A methionine on one of the target's helices sits among the aromatic side chains of the starting nanobody, in a site that also takes in several strands and an acidic stretch of helix. The target is a cytoplasmic protein from Photobacterium, or possibly one domain of it.

Target sequence: MWTVDQLVEILSKNDQWKIEQTDQTIIIRNQDGVSAYLAIAGEQILVEAPLFPMAMVADIAKLNDMILRTHEMFPLTNISIHTVDGDDYYIAFGSLSSQSKQESIVIEVATLFVNVEGFLDMYQSLLIEA

Starting nanobody: EVQLLESGGGEVQPGGSLRLSCAASGFTLRLFFMSWYRQAPGKQREWVSEIYLDRYIKYAESVKGRFTISRDNAKNTLYLQMSSLRAEDTAVYYCAKRELVFRDSYLYHWGQGTLVTVKP

Predicted starting complex, target first:
Amino acid sequence: MWTVDQLVEILSKNDQWKIEQTDQTIIIRNQDGVSAYLAIAGEQILVEAPLFPMAMVADIAKLNDMILRTHEMFPLTNISIHTVDGDDYYIAFGSLSSQSKQESIVIEVATLFVNVEGFLDMYQSLLIEA
Amino acid sequence: EVQLLESGGGEVQPGGSLRLSCAASGFTLRLFFMSWYRQAPGKQREWVSEIYLDRYIKYAESVKGRFTISRDNAKNTLYLQMSSLRAEDTAVYYCAKRELVFRDSYLYHWGQGTLVTVKP
């Protein structure tokens, strides 16, 4: 099982990312300036990136149906709704075993970054005012 | 690192036009909320307009129909086309990048500002 310090070391080998650590969360920033948040949660490694707040969505029911029908087209990354301080956000996330090979962890993070842009492109038509 | 550099300010007669530019580096401009703010002498900084992704565009009521926000993704540059300028539009105009920080509020990055003066 990996520790936070070991994960920072693994992720830092990719020179295209800036790595920061706050308590138990690793912040990974790519060359586009997008951030992903990685943490160990028991026997899993979670990597997440916010997409947009629910308050920006014109038709929540329609977007939720669209997401549920389409997000699996994007490999290794899923979409969920998280509540943070009483506000709901759409979140791109991936989940790995905490015993995953280091190569798999790097692939998961890299794929998440690609998929964030893909999700934004696919779902932006349902945001308020365009 | 994030850098925002505004240009295009200057003096103009009432009813005139100016185009402001904000050259961005260190990030892909399209993927973030990009805004124009302005600050008149003795007043608080106020929001003017913002753009996000391909079609999300909003304006302050005081500038609707006179100002147009746009961007050129290939040049990573944000624009504000201002027309029908009035004395109350005199201000320092700032470009701002807004990032949604997962567990907190937004993180703002600001440019240096560019002065627009509408002569009486």

Every structure and every effect on binding here is a model's prediction, not a measurement. Residues are numbered sequentially along each chain, not by an antibody scheme. Each trial makes its replacements in the best binder so far, called the template.

Would I regret changing arginine 55 to isoleucine in CDR2, where the arginine only grazes the target's Gln124, Glu129 and Ala130? No, predicted binding improves, and the replacement joins the template. Ile55 rests against target Gln124, Ser125 and Ile128, and its backbone hydrogen-bonds to Gln124, although binder Tyr52 leaves target Met56. A compact, greasy side chain probably fits this helix end better than a long, charged one.

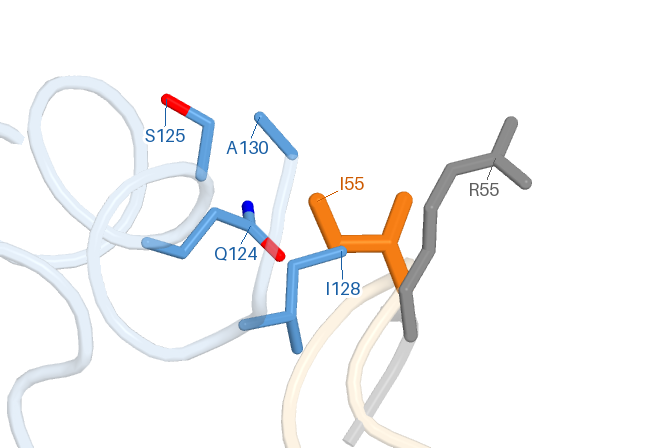
Arginine 55 to isoleucine, with the old side chain gray, the new one orange, and target Gln124, Ser125, Ile128 and Ala130 blue. Each close-up shows one of several predicted models, with close polar atoms joined by dashes; the discussion ignores those that don't recur across predictions.

Good or bad for binding: phenylalanine 27 to asparagine, phenylalanine 33 to tyrosine and valine 101 to isoleucine? In CDR1, Phe27 brushes target Asp32 and Gly33 and Phe33 leans on target Met56, while Val101 in CDR3 just reaches target Tyr37. Very bad, the model says. The binder shifts, putting Tyr33 on target Pro53, Ile101 on Tyr37 and Asn27 near Arg29. Binder Thr28 loses a hydrogen bond to target Asp32, and binder Arg30 its salt bridge to Asp121. Those losses may explain the drop, but no single replacement can be blamed.

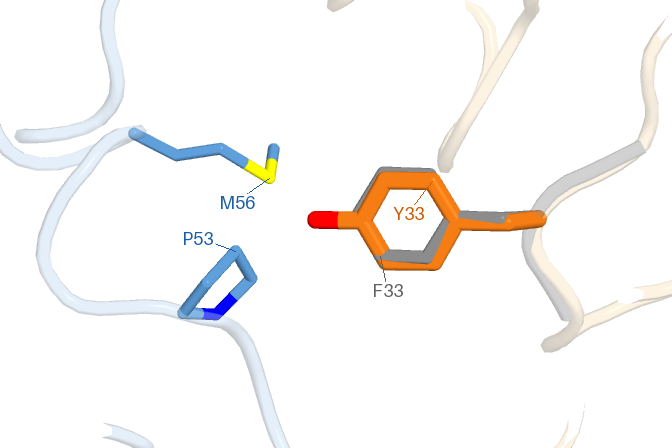
Phenylalanine 33 to tyrosine beside target Pro53 and Met56, with the old binder laid onto the new pose.

True or false: phenylalanine 32 to tyrosine, tyrosine 56 to valine and arginine 98 to valine would together cost some binding? Phe32 lies against target Gly33 and Val34, Tyr56 covers target Leu127 and Ile128, and Arg98 skims target Met56. True, and the predicted loss is large. In a shifted pose, Tyr32 hydrogen-bonds to target Gly33 and Ser35, but the valines touch little. The same Thr28 hydrogen bond and Arg30 salt bridge disappear, and the new bonds apparently cannot compensate.

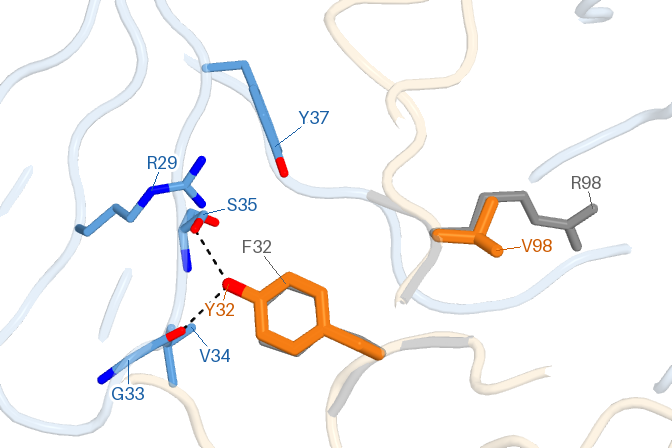
Phenylalanine 32 to tyrosine and arginine 98 to valine, with target Gly33, Val34 and Ser35 and the old binder laid onto the new pose.

Is threonine 28 to tyrosine something I'd regret ordering? This CDR1 threonine sits against Asp32 in a target loop, hydrogen-bonding through both backbone and side chain. Probably, since computed binding gets far worse. The model can no longer place the binder with confidence. A small hydroxyl-bearing residue seems to suit this close approach, whereas tyrosine holds its hydroxyl much farther out.

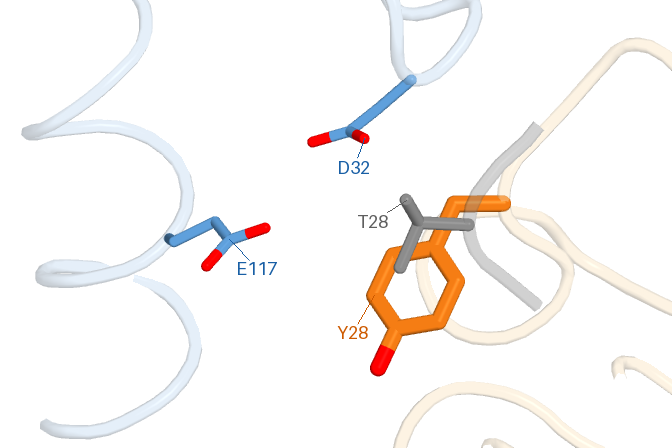
Threonine 28 to tyrosine, with target Asp32 and Glu117.

Is tyrosine 56 to valine, on its own, good or bad for binding? The ring lies over target Leu127 and Ile128. Bad, by the prediction. Val56 makes a backbone-to-backbone hydrogen bond with target Ala130, but the ring's packing is gone, and binder Arg30 loses its salt bridge to target Glu117. Valine is likely too short to cover this hydrophobic patch.

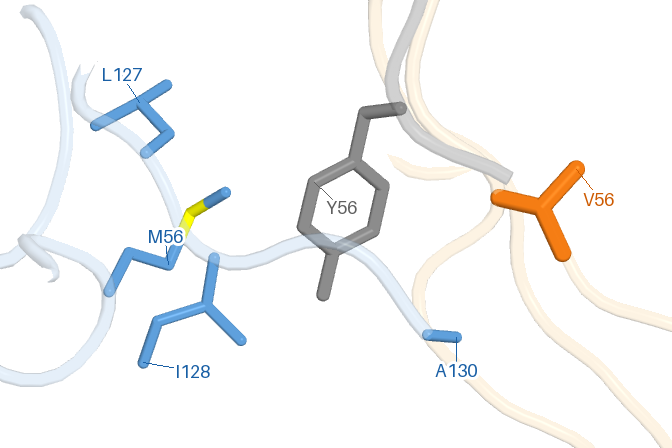
Tyrosine 56 to valine among target Met56, Leu127, Ile128 and Ala130.

True or false: arginine 30 to asparagine would weaken binding? This CDR1 arginine forms salt bridges with Glu117 and Asp121 on a target helix. True, modelled binding falls sharply, and no reliable pose emerges. Asparagine is short and neutral, so it presumably lacks both the reach and the charge to engage those acids.

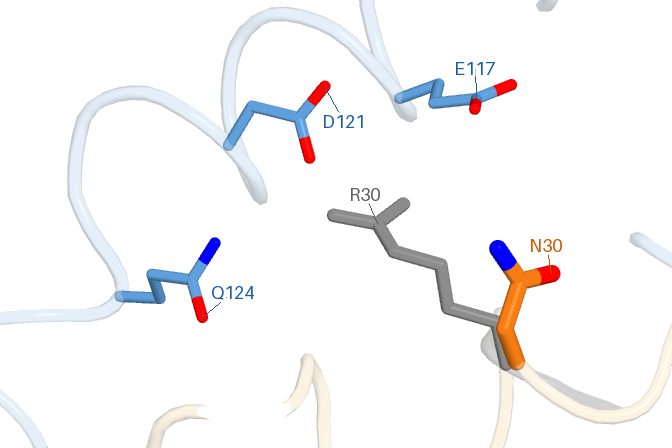
Arginine 30 to asparagine, laid onto the template's pose beside target Glu117, Asp121 and Gln124.

Would I be sorry to order leucine 53 to tryptophan, glutamate 99 to arginine and tyrosine 106 to tryptophan? Leu53 nestles against target Leu120 and Gln124, Glu99 forms a salt bridge with target Arg29, and Tyr106 lightly touches target Pro53 and Met56. Probably, as expected binding is much worse and the binder's placement becomes uncertain. Crowding at the helix or repulsion from target Arg29 could be responsible, but the trial does not separate them.

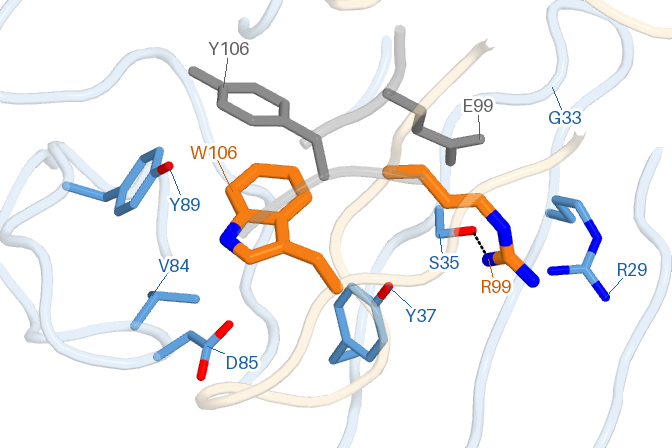
Glutamate 99 to arginine and tyrosine 106 to tryptophan, with target residues including Arg29, Ser35, Val84 and Tyr89.

Good or bad: leucine 31 to asparagine, phenylalanine 32 to tyrosine and arginine 98 to lysine? Leu31 contacts target Asp32 and Glu117, Phe32 covers target Gly33 and Val34, and Arg98 hardly reaches target Met56. Bad, by a wide computed margin. There is no trustworthy pose to inspect, though making these neighboring CDR1 residues more polar may spoil their fit.

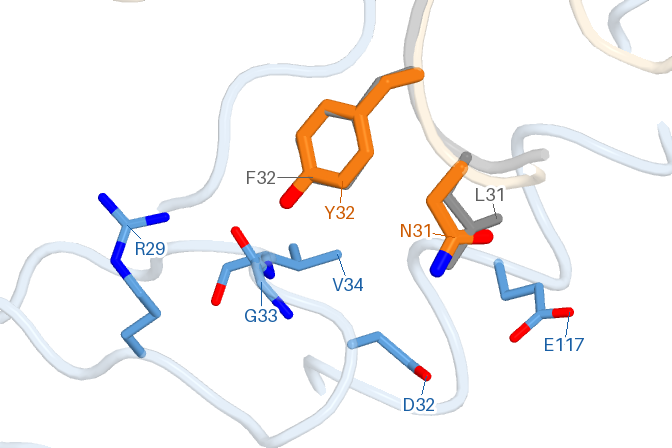
Leucine 31 to asparagine and phenylalanine 32 to tyrosine, laid onto the template's pose near target Asp32, Gly33, Val34 and Glu117.

Is it true that phenylalanine 27 to leucine, phenylalanine 102 to leucine and arginine 103 to tyrosine would cost binding? Phe27 grazes target Asp32 and Gly33. In CDR3, Phe102 lies against target Tyr37, Glu48, Pro50 and Ile91, and Arg103 against target Val84. True, predicted binding declines. Leu27 remains peripheral and Tyr103 hydrogen-bonds to target Glu48, but Leu102 no longer reaches Ile91, and binder Tyr56 slips off target Ile128. The thinner packing is a plausible cause.

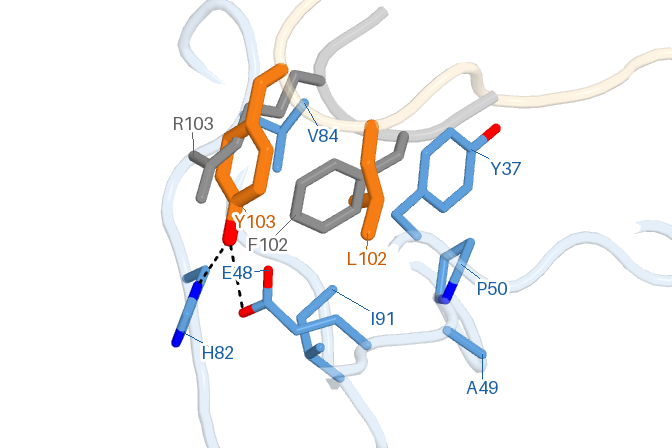
Phenylalanine 102 to leucine and arginine 103 to tyrosine, with target Tyr37, Glu48, Pro50, Val84 and Ile91.

Would I regret aspartate 104 to leucine, at a CDR3 position that merely brushes target Tyr89? Probably, because modelled binding is far worse and the binder finds no convincing position. So faint a contact does not explain the result. Perhaps the loop needs a polar residue here to keep its shape.

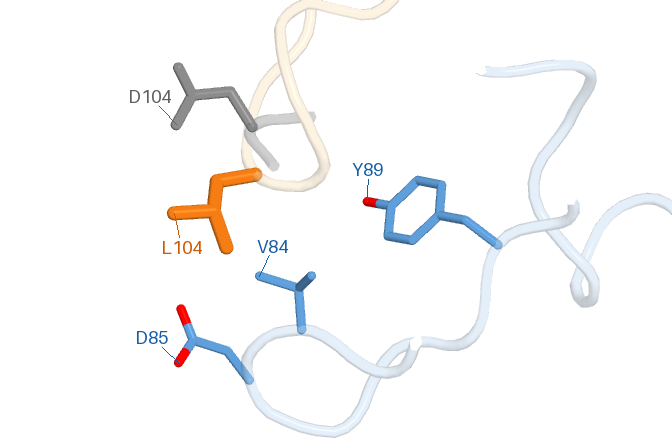
Aspartate 104 to leucine, laid onto the template's pose near target Val84, Asp85 and Tyr89.

Good or bad for binding: tyrosine 56 to serine, where the ring meets target Leu127 and Ile128? Very bad, in the model's view. Ser56 only skims target Met56, Ile128 and Ala130, while binder Arg30 parts from target Glu117 and binder Leu53 from Gln124. Taken with the milder loss for valine, this suggests that the position needs a broad hydrophobic surface.

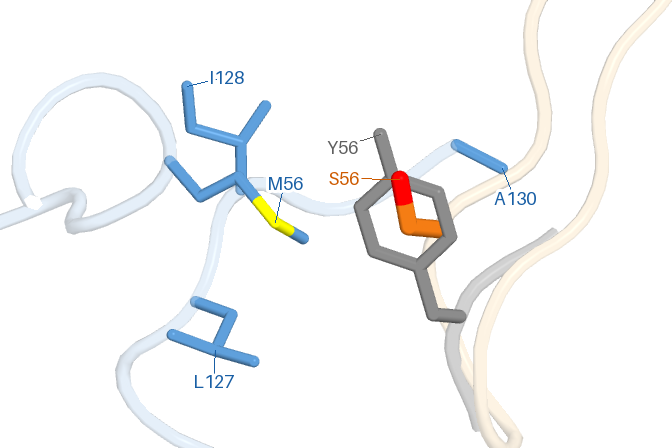
Tyrosine 56 to serine among target Met56, Leu127, Ile128 and Ala130.

True or false: binding would suffer from phenylalanine 33 to tyrosine, aspartate 54 to tyrosine and phenylalanine 102 to tyrosine? Phe33 touches target Met56, Asp54 hydrogen-bonds to target Gln124 despite the like charge of nearby Asp121, and Phe102 contacts target Tyr37, Glu48, Pro50 and Ile91. True, the computed loss is severe, with no dependable pose. A bulky ring at binder position 54 might break the hydrogen bonds, though the other replacements may contribute.

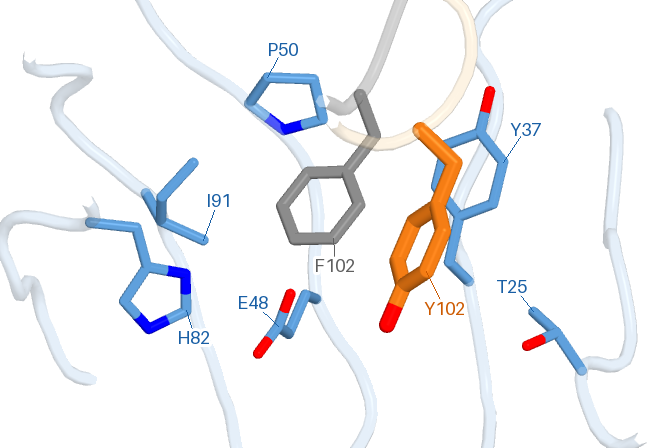
Phenylalanine 102 to tyrosine, with target residues including Tyr37, Glu48, Pro50 and Ile91.

Would I regret ordering tyrosine 52 to phenylalanine, phenylalanine 102 to tyrosine and serine 105 to glycine? Tyr52 rests on target Leu127, Phe102 sits among target Tyr37, Glu48, Pro50 and Ile91, and Ser105 has no lasting contact. No, predicted binding improves, and all three enter the template. Phe52 stays on target Leu127, Gly105 remains free, and Tyr102 lies against target Tyr37 while hydrogen-bonding to Glu48. That bond may help, although the credit belongs to the set. Tyr102 alone is therefore unlikely to explain the previous trial's loss.

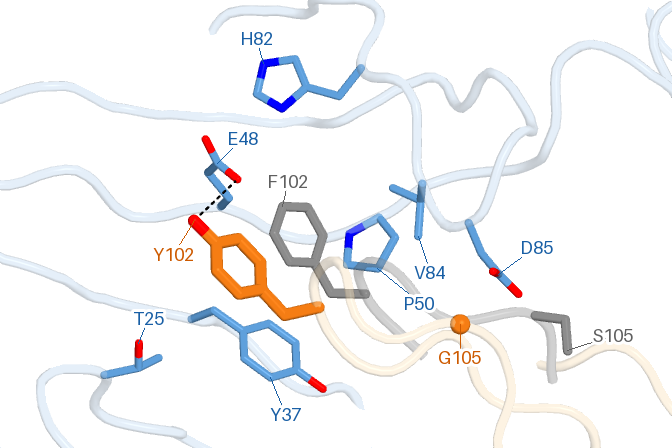
Phenylalanine 102 to tyrosine and serine 105 to glycine, with target Tyr37, Glu48, Pro50, His82 and Val84.

Good or bad: phenylalanine 33 to valine, arginine 98 to lysine and leucine 100 to valine? Phe33 leans on target Met56, Arg98 now has no steady partner, and Leu100 touches target Pro50 and Tyr89. Good, as computed, and these replacements are carried forward. Val33 keeps the methionine contact, and Lys98 stays off the target. Val100 keeps the leucine's partners, adding target Val84 and a backbone hydrogen bond to Tyr37. Binder Tyr106 also reaches target Val84 and hydrogen-bonds to Asp87. The smaller side chains may let CDR3 settle closer to the strands.

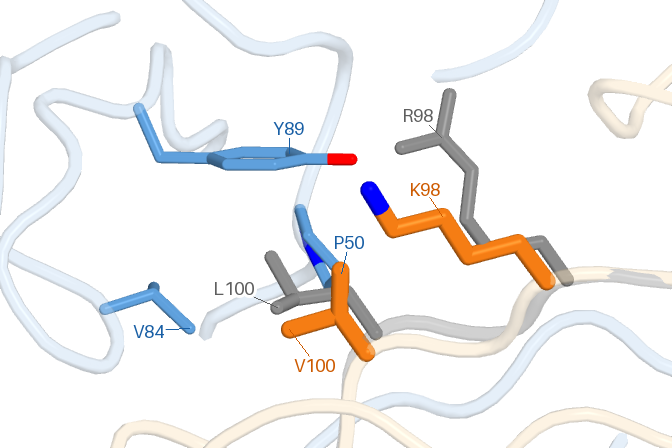
Leucine 100 to valine and arginine 98 to lysine, with target Pro50, Val84 and Tyr89.

True or false: aspartate 104 to histidine would cost binding, now that the aspartate grazes target Asp85? False, expected binding is about the same, and the template keeps Asp104. His104 makes the same glancing contact, and binder Tyr102 picks up target Thr25. Polarity may matter more here than negative charge, though leucine was tried in a different template.

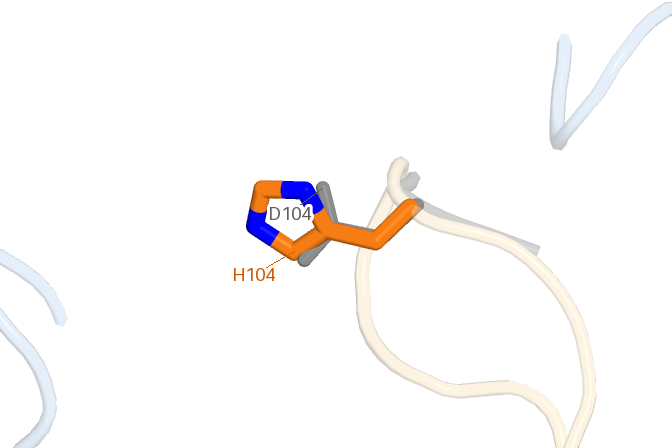
Aspartate 104 to histidine, with no target residue close enough to be drawn.

Is phenylalanine 32 to glutamine, with tyrosine 106 to arginine and tyrosine 108 to isoleucine, an order I'd regret? Phe32 covers target Gly33 and Val34, Tyr106 lies on target Val84 and Tyr89 and hydrogen-bonds to Asp87, and Tyr108 has no stable contact. Probably, since predicted binding drops steeply. Gln32 scarcely meets target Gly33, Arg106 only brushes target Tyr89, and Ile108 stays clear. Binder Arg103 also loses its hold on target His82. Removing aromatic packing from both CDR1 and CDR3 is the likely reason.

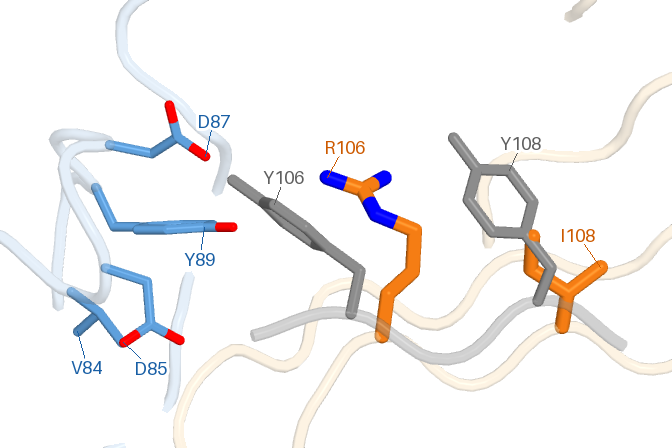
Tyrosine 106 to arginine and tyrosine 108 to isoleucine, with target Val84, Asp85, Asp87 and Tyr89.

The best design overall carries Val33, Phe52, Ile55, Lys98, Val100, Tyr102 and Gly105. It is predicted to bind far better than the starting nanobody, and its interface is modelled with confidence.

Final sequence: EVQLLESGGGEVQPGGSLRLSCAASGFTLRLFVMSWYRQAPGKQREWVSEIFLDIYIKYAESVKGRFTISRDNAKNTLYLQMSSLRAEDTAVYYCAKKEVVYRDGYLYHWGQGTLVTVKP

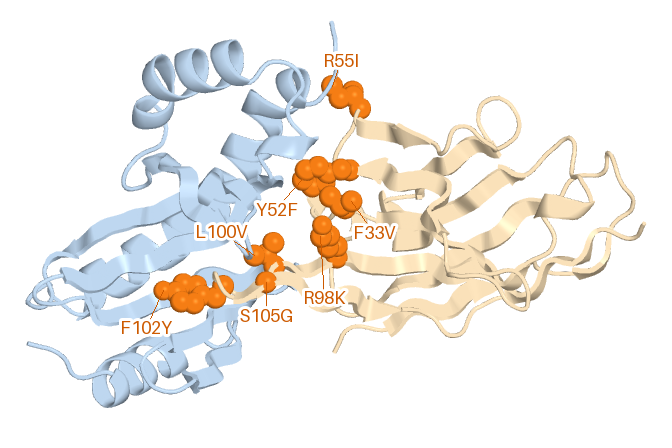
The whole final complex, with the target pale blue, the binder pale orange and the side chains that differ from the start as orange spheres.

In CDR1, the predictions favor a small hydrogen-bonding Thr28 against target Asp32 and a long, positive Arg30 against target Glu117 and Asp121, each supported by a single replacement. Hydrophobic Leu31 and Phe32 also look worth keeping, though they change only alongside other residues. Binder position 33 can meet target Met56 with either phenylalanine or valine.

In CDR2, they favor hydrophobic side chains along the target from Leu120 to Ile128. The clearest cases are Ile55 and the broad ring of Tyr56, with Phe52 and Leu53 alongside and Asp54 hydrogen-bonding to target Gln124. In CDR3, where the evidence comes from combinations, they favor a compact Val100 on target Pro50, Val84 and Tyr89, with Tyr102 against target Tyr37 and Glu48 and Tyr106 reaching target Asp87. Binder Arg103 completes that patch by engaging target Glu48 and His82.

The predictions argue against a bulky ring at binder position 28, a short neutral residue at 30, a small one at 56 and leucine at 104. They also disfavor combinations that gain a new hydrogen bond while giving up aromatic packing or the polar anchors of CDR1.